A proline in a short loop between two strands is the most distinctive residue of this site on a bacterial polymer-forming cytoskeletal protein. The binder is a nanobody. All structures and changes in binding described here come from computation, and none has been measured.

Target sequence: MQPSIGPESQKFSLFGKGSKIKGTFYLKGVTRLSSIVEGEIIMEDDEDLSIEREGEVKGLIKCFNLNIYGKLEGEIEARGKVTIYPSATFLGKINAQSISIHPGAQINMEGHTLL

Starting nanobody sequence: DVQLVESGGGLVQAGGSLRVSCAASGRTSSIYVVGWFRQAPGKEREFVAAIFWSGHITYYADSVKGRFTISRDSAKNTVYLQMNSLKPEDTAVYYCAAILKGRLVRLGDEKDYDYWGQGTQVTVSS

A model of the two together, with the target as the first chain:
């Protein structure tokens, strides 16, 4: 099982489009995911995490701000804002400071906000 | 099945306010989302606002954001649309509609709504 992905100082995803990876990933810096990830993604700072249009995540995300353009199934624990863009598909649960859903997004979710 | 009945429409002057209501009955525990749509004469029906049946998350069309507020009274199985700062272009028949649990849906897409009310007329005079 691959436990980590590339250098922490980079501002975007290190895995190529279509790659499938599993594990628990501890990340820093602005991150864009265009790969298929099964497991846990844990942002260790307050930088933005984006699931790009080609990205798919199944599992748990812990982060500050999250932008969803791709597919996400599972649970989100965000300390900031979760934004679900028109191209996105989301199935699961969100706990966040705020949740923004854009026209066109496909959702089947339970969401909780602290605002 | 679910039945939806709108009420509260009427005539109001520009700049005024009006609240429309959508009472749900039947299998209301199956409801996932209630939305409001509107249709002006000669135009396609358009999305206005939606609320999750849980009552915590709302979604608004850009044209009404900041002016309209959707809310729910769970004790009465009723969803409200509070419309403030009304403009003549808000004149339309307002429909409430419901999405049932169990599928991926687009909140602003009328084709994803399973049940519809009869509509209530809102007329905003200049």
């Amino acid at each position: 099982m691959q436990p980590s992905i590339g250098p922490e100082s980079q501002k975007f995803s290190l895995f190529g489009k279509g790659s499938k990876i599993k594990g628990t990933f501890y990340l820093k810096g602005v991150t864009r995911l265009s790969s298929i990830v099964e497991g846990e993604i844990i942002m260790e700072d307050d930088e933005d995490l984006s699931i790009e249009r080609e990205g798919e995540v199944k599992g748990l995300i812990k982060c500050f701000n999250l932008n969803i353009y791709g597919k996400l199934e599972g649970e989100i624990e965000a300390r900031g804002k979760v934004t679900i863009y028109p191209s996105a598909t989301f199935l699961g649960k969100i706990n966040a400071q705020s949740i923004s859903i854009h026209p066109g997004a496909q959702i089947n979710m339970e969401g909780h906000t602290l605002l | 099945d679910v039945q939806l009945v709108e009420s509260g429409g009427g005539l109001v002057q520009a700049g005024g306010s009006l609240r429309v209501s959508c009472a749900a009955s039947g299998r209301t525990s199956s409801i996932y989302v209630v939305g409001w749509f509107r249709q002006a004469p000669g135009k396609e029906r358009e999305f206005v606002a939606a609320i999750f049946w849980s009552g915590h998350i709302t979604y608004y069309a850009d044209s009404v954001k900041g002016r309209f507020t959707i809310s729910r009274d769970s004790a009465k199985n009723t969803v409200y649309l509070q419309m403030n700062s009304l403009k003549p272009e808000d004149t339309a028949v307002y429909y409430c509609a419901a999405i049932l649990k169990g599928r991926l849906v687009r909140l602003g897409d009328e084709k994803d709504y399973d049940y519809w009310g009869q509509g209530t007329q809102v007329t905003v005079s200049s």

Residues are numbered sequentially along each chain, without an antibody scheme, and every edit is in the nanobody. The proline is target P103, in the loop from H102 to A105, flanked by strands bearing I101 and I107. In the starting model, CDR2 lies against target I101 and its surroundings, CDR3 runs along target I107, and CDR1 reaches target N108 and M109.

## Trial 1: R103N

R103N, in CDR3, is expected to reduce affinity, so the starting design remains the running best. Arginine and asparagine both only graze target I107 and N108. The edit removes length and a positive charge, but the contacts do not explain the loss.

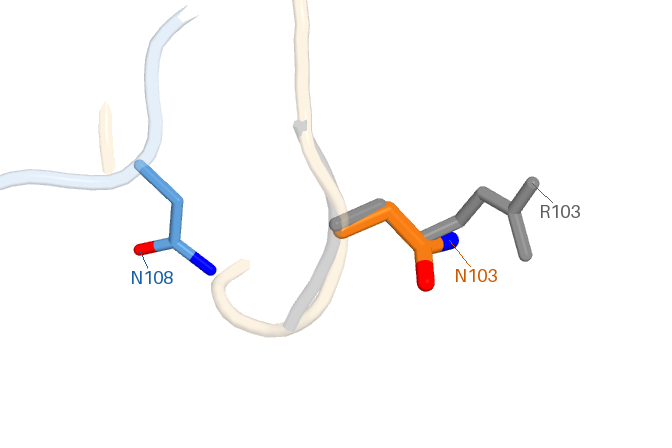
R103N near target N108, with the old side chain in gray, the new one in orange and the target in blue. In every panel, a dashed line is a polar contact in that particular model; the description keeps to bonds found in a majority of the models.

## Trial 2: Y32N and R103Q

With Y32N in CDR1 and R103Q in CDR3, predicted affinity falls sharply. Y32 rests on target N108 and hydrogen-bonds to the backbone of target M109, whereas the variant has no reliable binding mode. Losing the ring may matter, but the two edits cannot be separated.

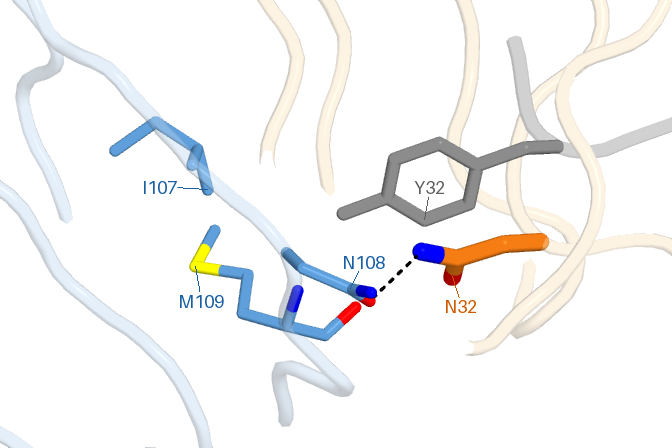
Y32N beside target I107, N108 and M109.

## Trial 3: Y32V, F52V and L107V

Y32V, F52V and L107V together are predicted to bind much worse. In the running best, F52 of CDR2 covers target I101, I107 and M109, and L107 of CDR3 meets target I107. The variant cannot be placed with confidence. Valine is hydrophobic but short, so shrinking all three side chains probably leaves this surface poorly covered.

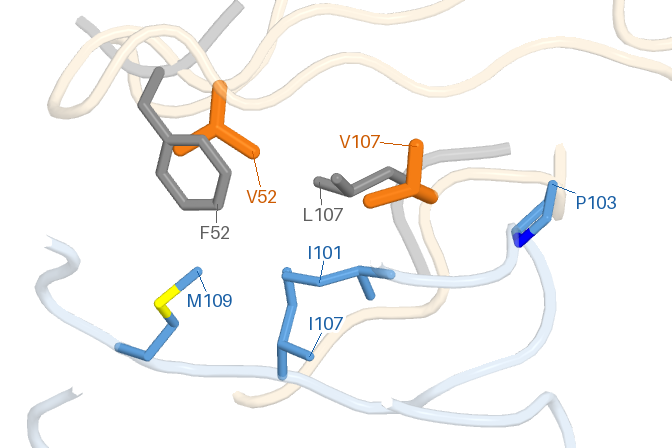
F52V and L107V with target I101, P103, I107 and M109.

## Trial 4: Y32T, Y59T and R106G

The modelled interaction gets stronger with Y32T, Y59T and R106G, and this variant becomes the running best. In CDR2, Y59 lies against target I101, H102 and P103; T59 instead hydrogen-bonds to the backbone of I101. Framework F47 now reaches target P103, while nanobody I57 and L107 gain contact with target I101, suggesting that the smaller residue allows a closer approach.

The other edits give up contacts. T32 has no lasting partner, and G106 lacks the arginine's hydrogen bond to target G104 and its packing on G104 and Q106. This trial alone cannot assign the gain.

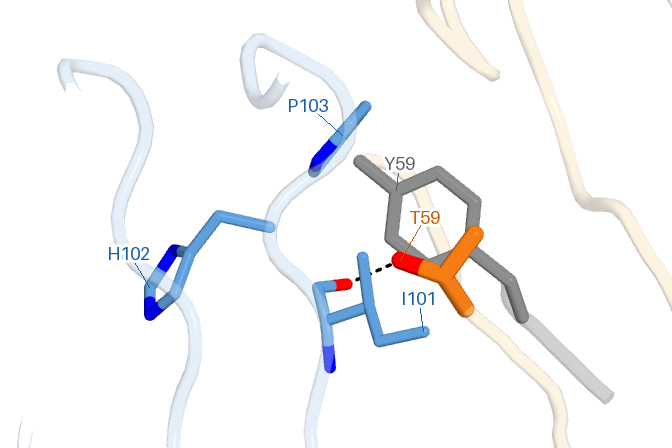
Y59T beside target I101, H102 and P103.

## Trial 5: F52N and G108T

F52N with G108T is expected to hurt badly, and neither is kept. No dependable pose emerges. Asparagine puts a polar amide where F52 covers hydrophobic target residues. Threonine adds a branched side chain at G108 of CDR3, whose backbone hydrogen-bonds to that of target P103. Either could be responsible.

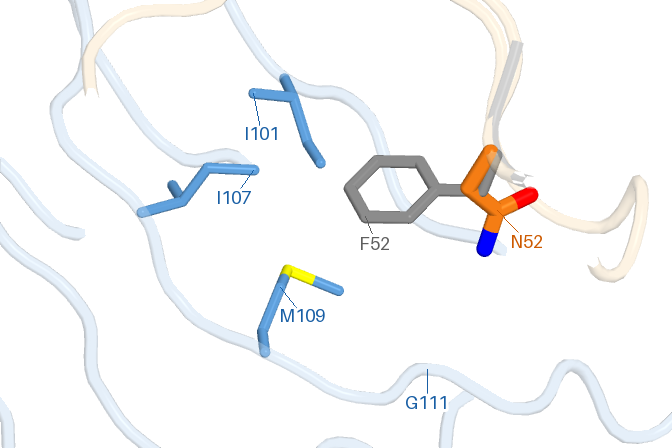
F52N, with the variant laid onto the earlier pose, near target I101, I107, M109 and G111.

## Trial 6: S54E

S54E, in CDR2, leaves predicted affinity about the same and is not carried forward. Neither serine nor glutamate touches the target consistently, which may explain the tolerance. Nanobody L107 loses its contact with target I101 at no evident cost.

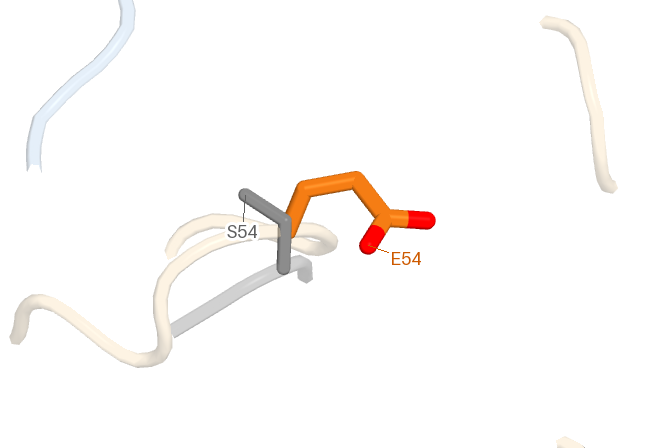
S54E, with no target residue close enough to be drawn.

## Trial 7: T59Y

Predicted affinity falls steeply with T59Y, so threonine stays. T59 hydrogen-bonds to the backbone of target I101, while the tyrosine variant has no convincing pose. This single reversion supports a role for Y59T in the gain of trial 4. The starting design does accommodate tyrosine, so its effect seems to depend on the residues at 32 and 106.

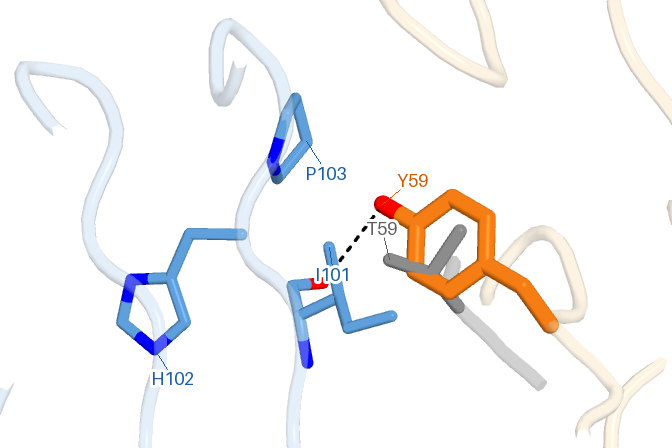
T59Y beside target I101, H102 and P103.

## Trial 8: F52L, R103Y and L104Q

The combination of F52L, R103Y and L104Q is expected to reduce affinity greatly. L104 of CDR3 sits against target T89, I107 and N108, and glutamine makes that contact polar. The other edits remove the ring at 52 and add one at the peripheral position 103. With the variant's placement uncertain, no single cause can be identified.

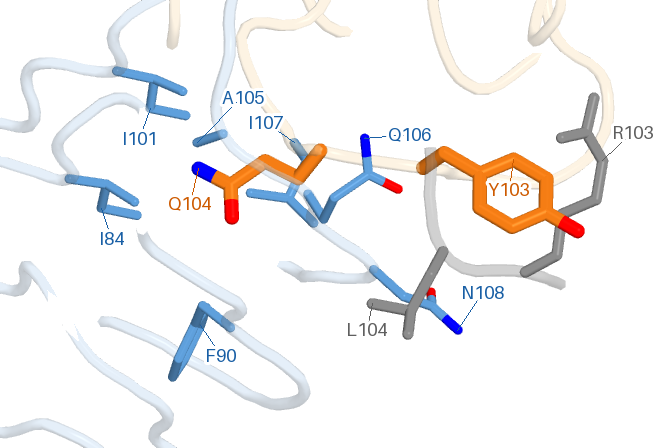
L104Q and R103Y, with the variant laid onto the earlier pose, near target F90, Q106, I107 and N108.

## Trial 9: T59V, L104G and L107Y

T59V, L104G and L107Y make the modelled interaction far weaker, and the running best stands. Again no pose is trustworthy. Valine resembles threonine but lacks the hydroxyl, glycine removes the packing of L104, and tyrosine may crowd the space where L107 meets target I101 and I107. These explanations are plausible but not separable.

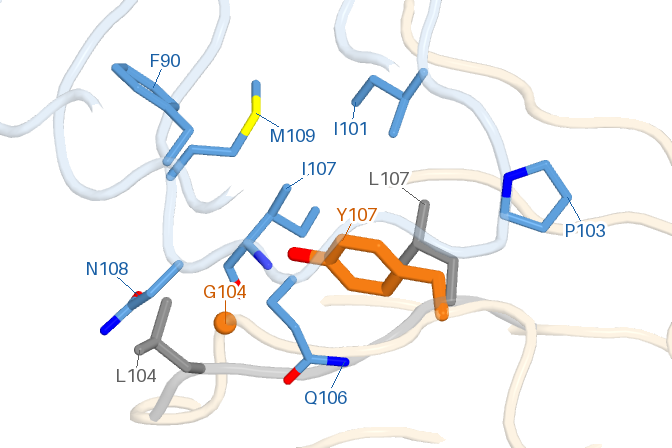
L107Y and L104G, with the variant laid onto the earlier pose, near target I101, P103, I107 and N108.

## Trial 10: T32F and F52I

T32F with F52I is predicted to bind better and becomes the running best. Where T32 has no steady partner, F32 lies across target I107, N108 and M109. I52 keeps only the contact with target M109, giving up those of F52 with I101 and I107. The ring at 32 may take over part of that coverage, though neither edit is tested alone.

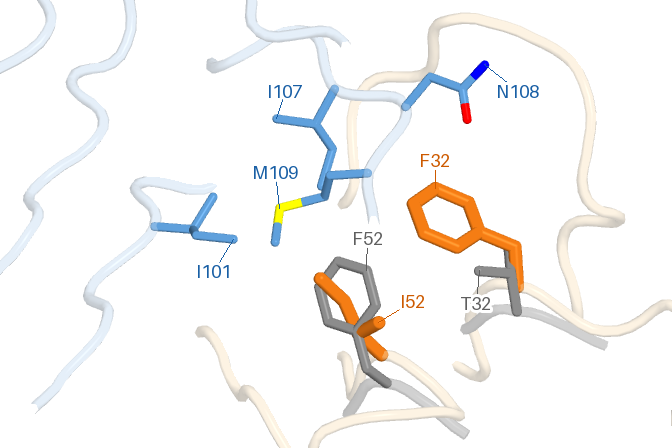
F52I and T32F with target I101, I107, N108 and M109.

## Trial 11: G106R

Predicted affinity rises with G106R, which is carried forward. Glycine only brushes target P103, A105 and Q106. The restored arginine packs against target G104 and Q106 and hydrogen-bonds to the backbone of G104, while nanobody L107 gains a backbone hydrogen bond with target P103. A long side chain with a donor tip appears to suit this loop, so trial 4 probably gained despite R106G.

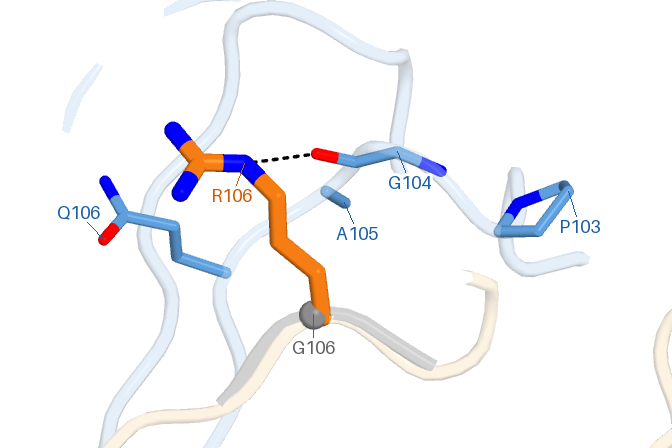
G106R beside target P103, G104, A105 and Q106.

## Trial 12: G108S

G108S makes little difference to predicted affinity, and glycine is retained. Serine keeps the backbone hydrogen bond with target P103 and adds packing and a side-chain hydrogen bond there. Nanobody R106 also gains a hydrogen bond to target Q106. These additions bring no net benefit, perhaps because polar groups must shed water to form them.

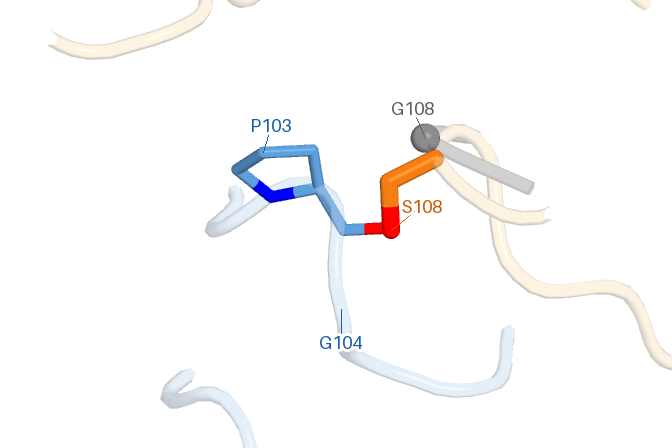
G108S beside target P103 and G104.

## Trial 13: S54N

S54N is expected neither to help nor to hurt appreciably, and it is not adopted. Serine now skims target E110 and G111, and asparagine skims only G111. As in trial 6, the position seems too peripheral to contribute much.

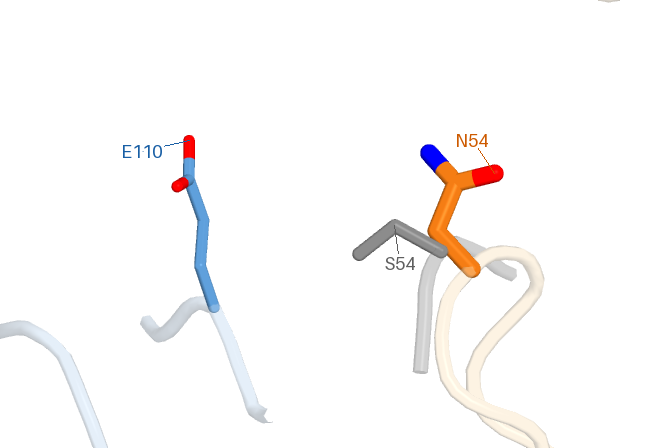
S54N near target E110.

## Trial 14: S54D and T59Y

With S54D and T59Y, the nanobody is predicted to bind far worse. D54 brings a negative charge close to target E110. Y59 still touches target P103 but lacks the hydrogen bond to target I101. Nanobody F47 and L107 lose their respective packing and hydrogen bond with P103, and I57 loses I101. Given trial 7, tyrosine is the likelier cause, although repulsion may add to it.

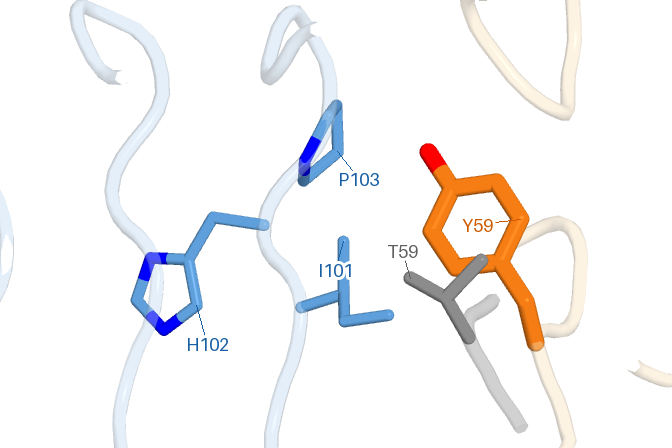
T59Y with target I101, H102 and P103.

## Trial 15: R106L

R106L weakens the modelled interaction severely, so arginine stays. Leucine contacts target G104, A105 and Q106 but cannot hydrogen-bond to the G104 backbone. Glycine lacks that bond too, at a smaller cost, so leucine may also be shielding polar groups from water without offering them a partner.

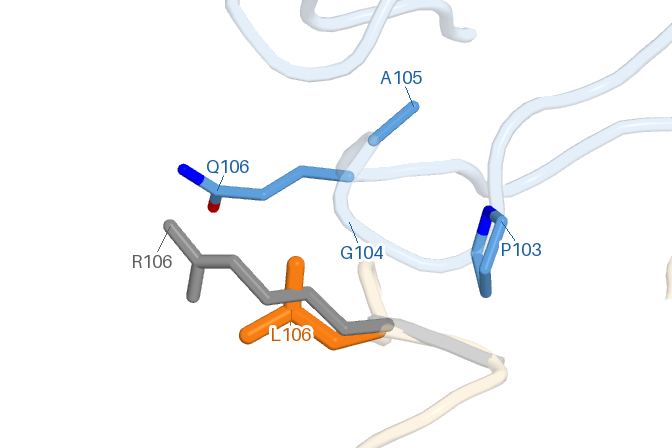
R106L beside target P103, G104, A105 and Q106.

## Trial 16: F32N, R103D and G108N

F32N, R103D and G108N are expected to hurt considerably and are discarded. The nanobody shifts its pose, and none of the new residues holds a stable target contact. The packing of F32 and the backbone bond of G108 both disappear, but the shift cannot be traced to one edit.

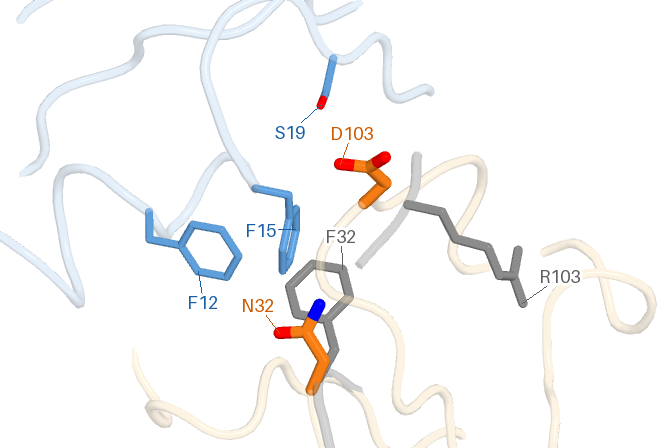
F32N and R103D, with the old binder laid onto the new pose, and target F12, F15 and S19.

## Trial 17: G55T, I57L and R106H

Predicted affinity falls with G55T, I57L and R106H, leaving the running best unchanged. In CDR2, T55 makes firmer contact with target G111, while L57 keeps target I99 but trades I101 and G111 for M109. H106 retains only target Q106, and nanobody L107 loses target I107. The missing hydrogen bond to target G104 probably contributes, though the edits are confounded.

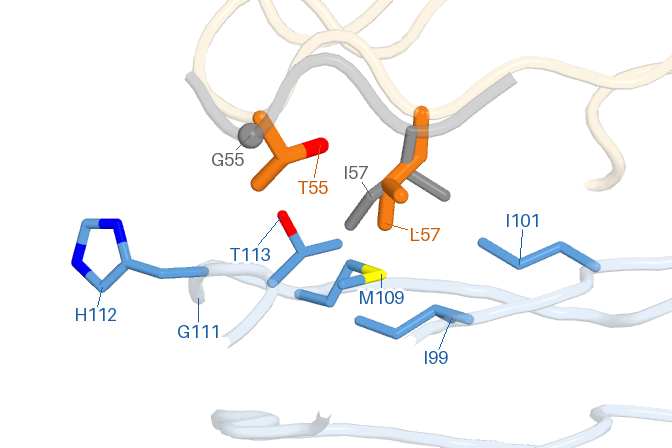
I57L and G55T with target I99, I101, M109 and G111.

## Trial 18: F32G, I52A and S54R

F32G, I52A and S54R are expected to reduce affinity sharply. G32 and A52 scarcely reach target M109, and R54 only grazes target H112. Nanobody V33 and T59 gain packing on target M109 and I101 respectively, and the backbone of nanobody G102 bonds to target E110, while I57 loses target G111. The gains apparently cannot replace the lost hydrophobic bulk.

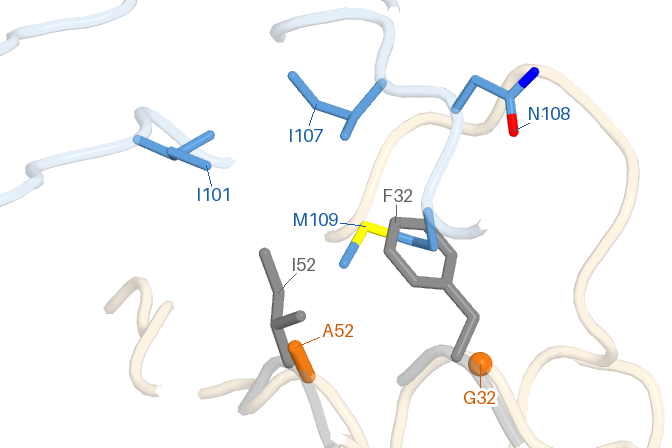
F32G and I52A with target I101, I107, N108 and M109.

## What the target favors

The best design overall comes from trial 11. It differs from the start by Y32F, F52I and Y59T, has a confidently modelled interface and is predicted to bind far better.

Final nanobody sequence: DVQLVESGGGLVQAGGSLRVSCAASGRTSSIFVVGWFRQAPGKEREFVAAIIWSGHITTYADSVKGRFTISRDSAKNTVYLQMNSLKPEDTAVYYCAAILKGRLVRLGDEKDYDYWGQGTQVTVSS

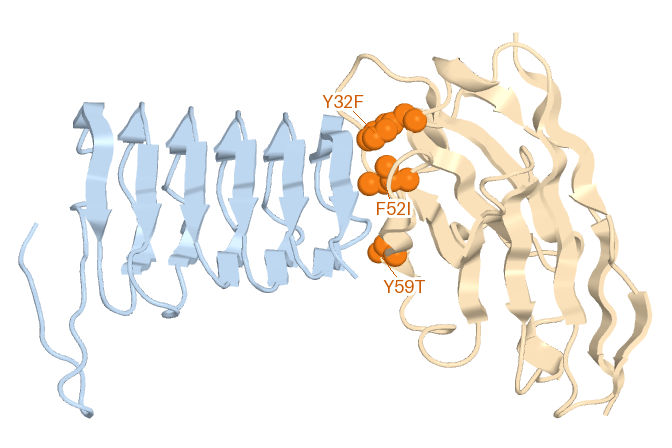
The final complex, with the target in pale blue, the binder in pale orange and side chains that differ from the start as orange spheres.

The predictions favor hydrophobic cover for the target's strands: F32 over I107, N108 and M109, I52 on M109, I57 on I99, I101 and G111, and leucines at nanobody 104 and 107 against target I107. Support for these side chains comes from contacts and combined edits. CDR3 also pairs its backbone with the target, V105 with target I107 and both L107 and G108 with target P103.

Around the proline loop, the predictions favor hydrogen bonds to the target backbone, and single edits support both key choices. Position 59 suits a small threonine, which bonds to target I101 and appears to leave room for nanobody F47 against P103. Position 106 suits arginine, reaching target G104. Position 54 tolerates glutamate or asparagine, and 108 tolerates serine, without predicted gain. The changes to avoid are tyrosine at 59 in the improved designs, leucine at 106, asparagine at 103, and shrinking several hydrophobic side chains at once.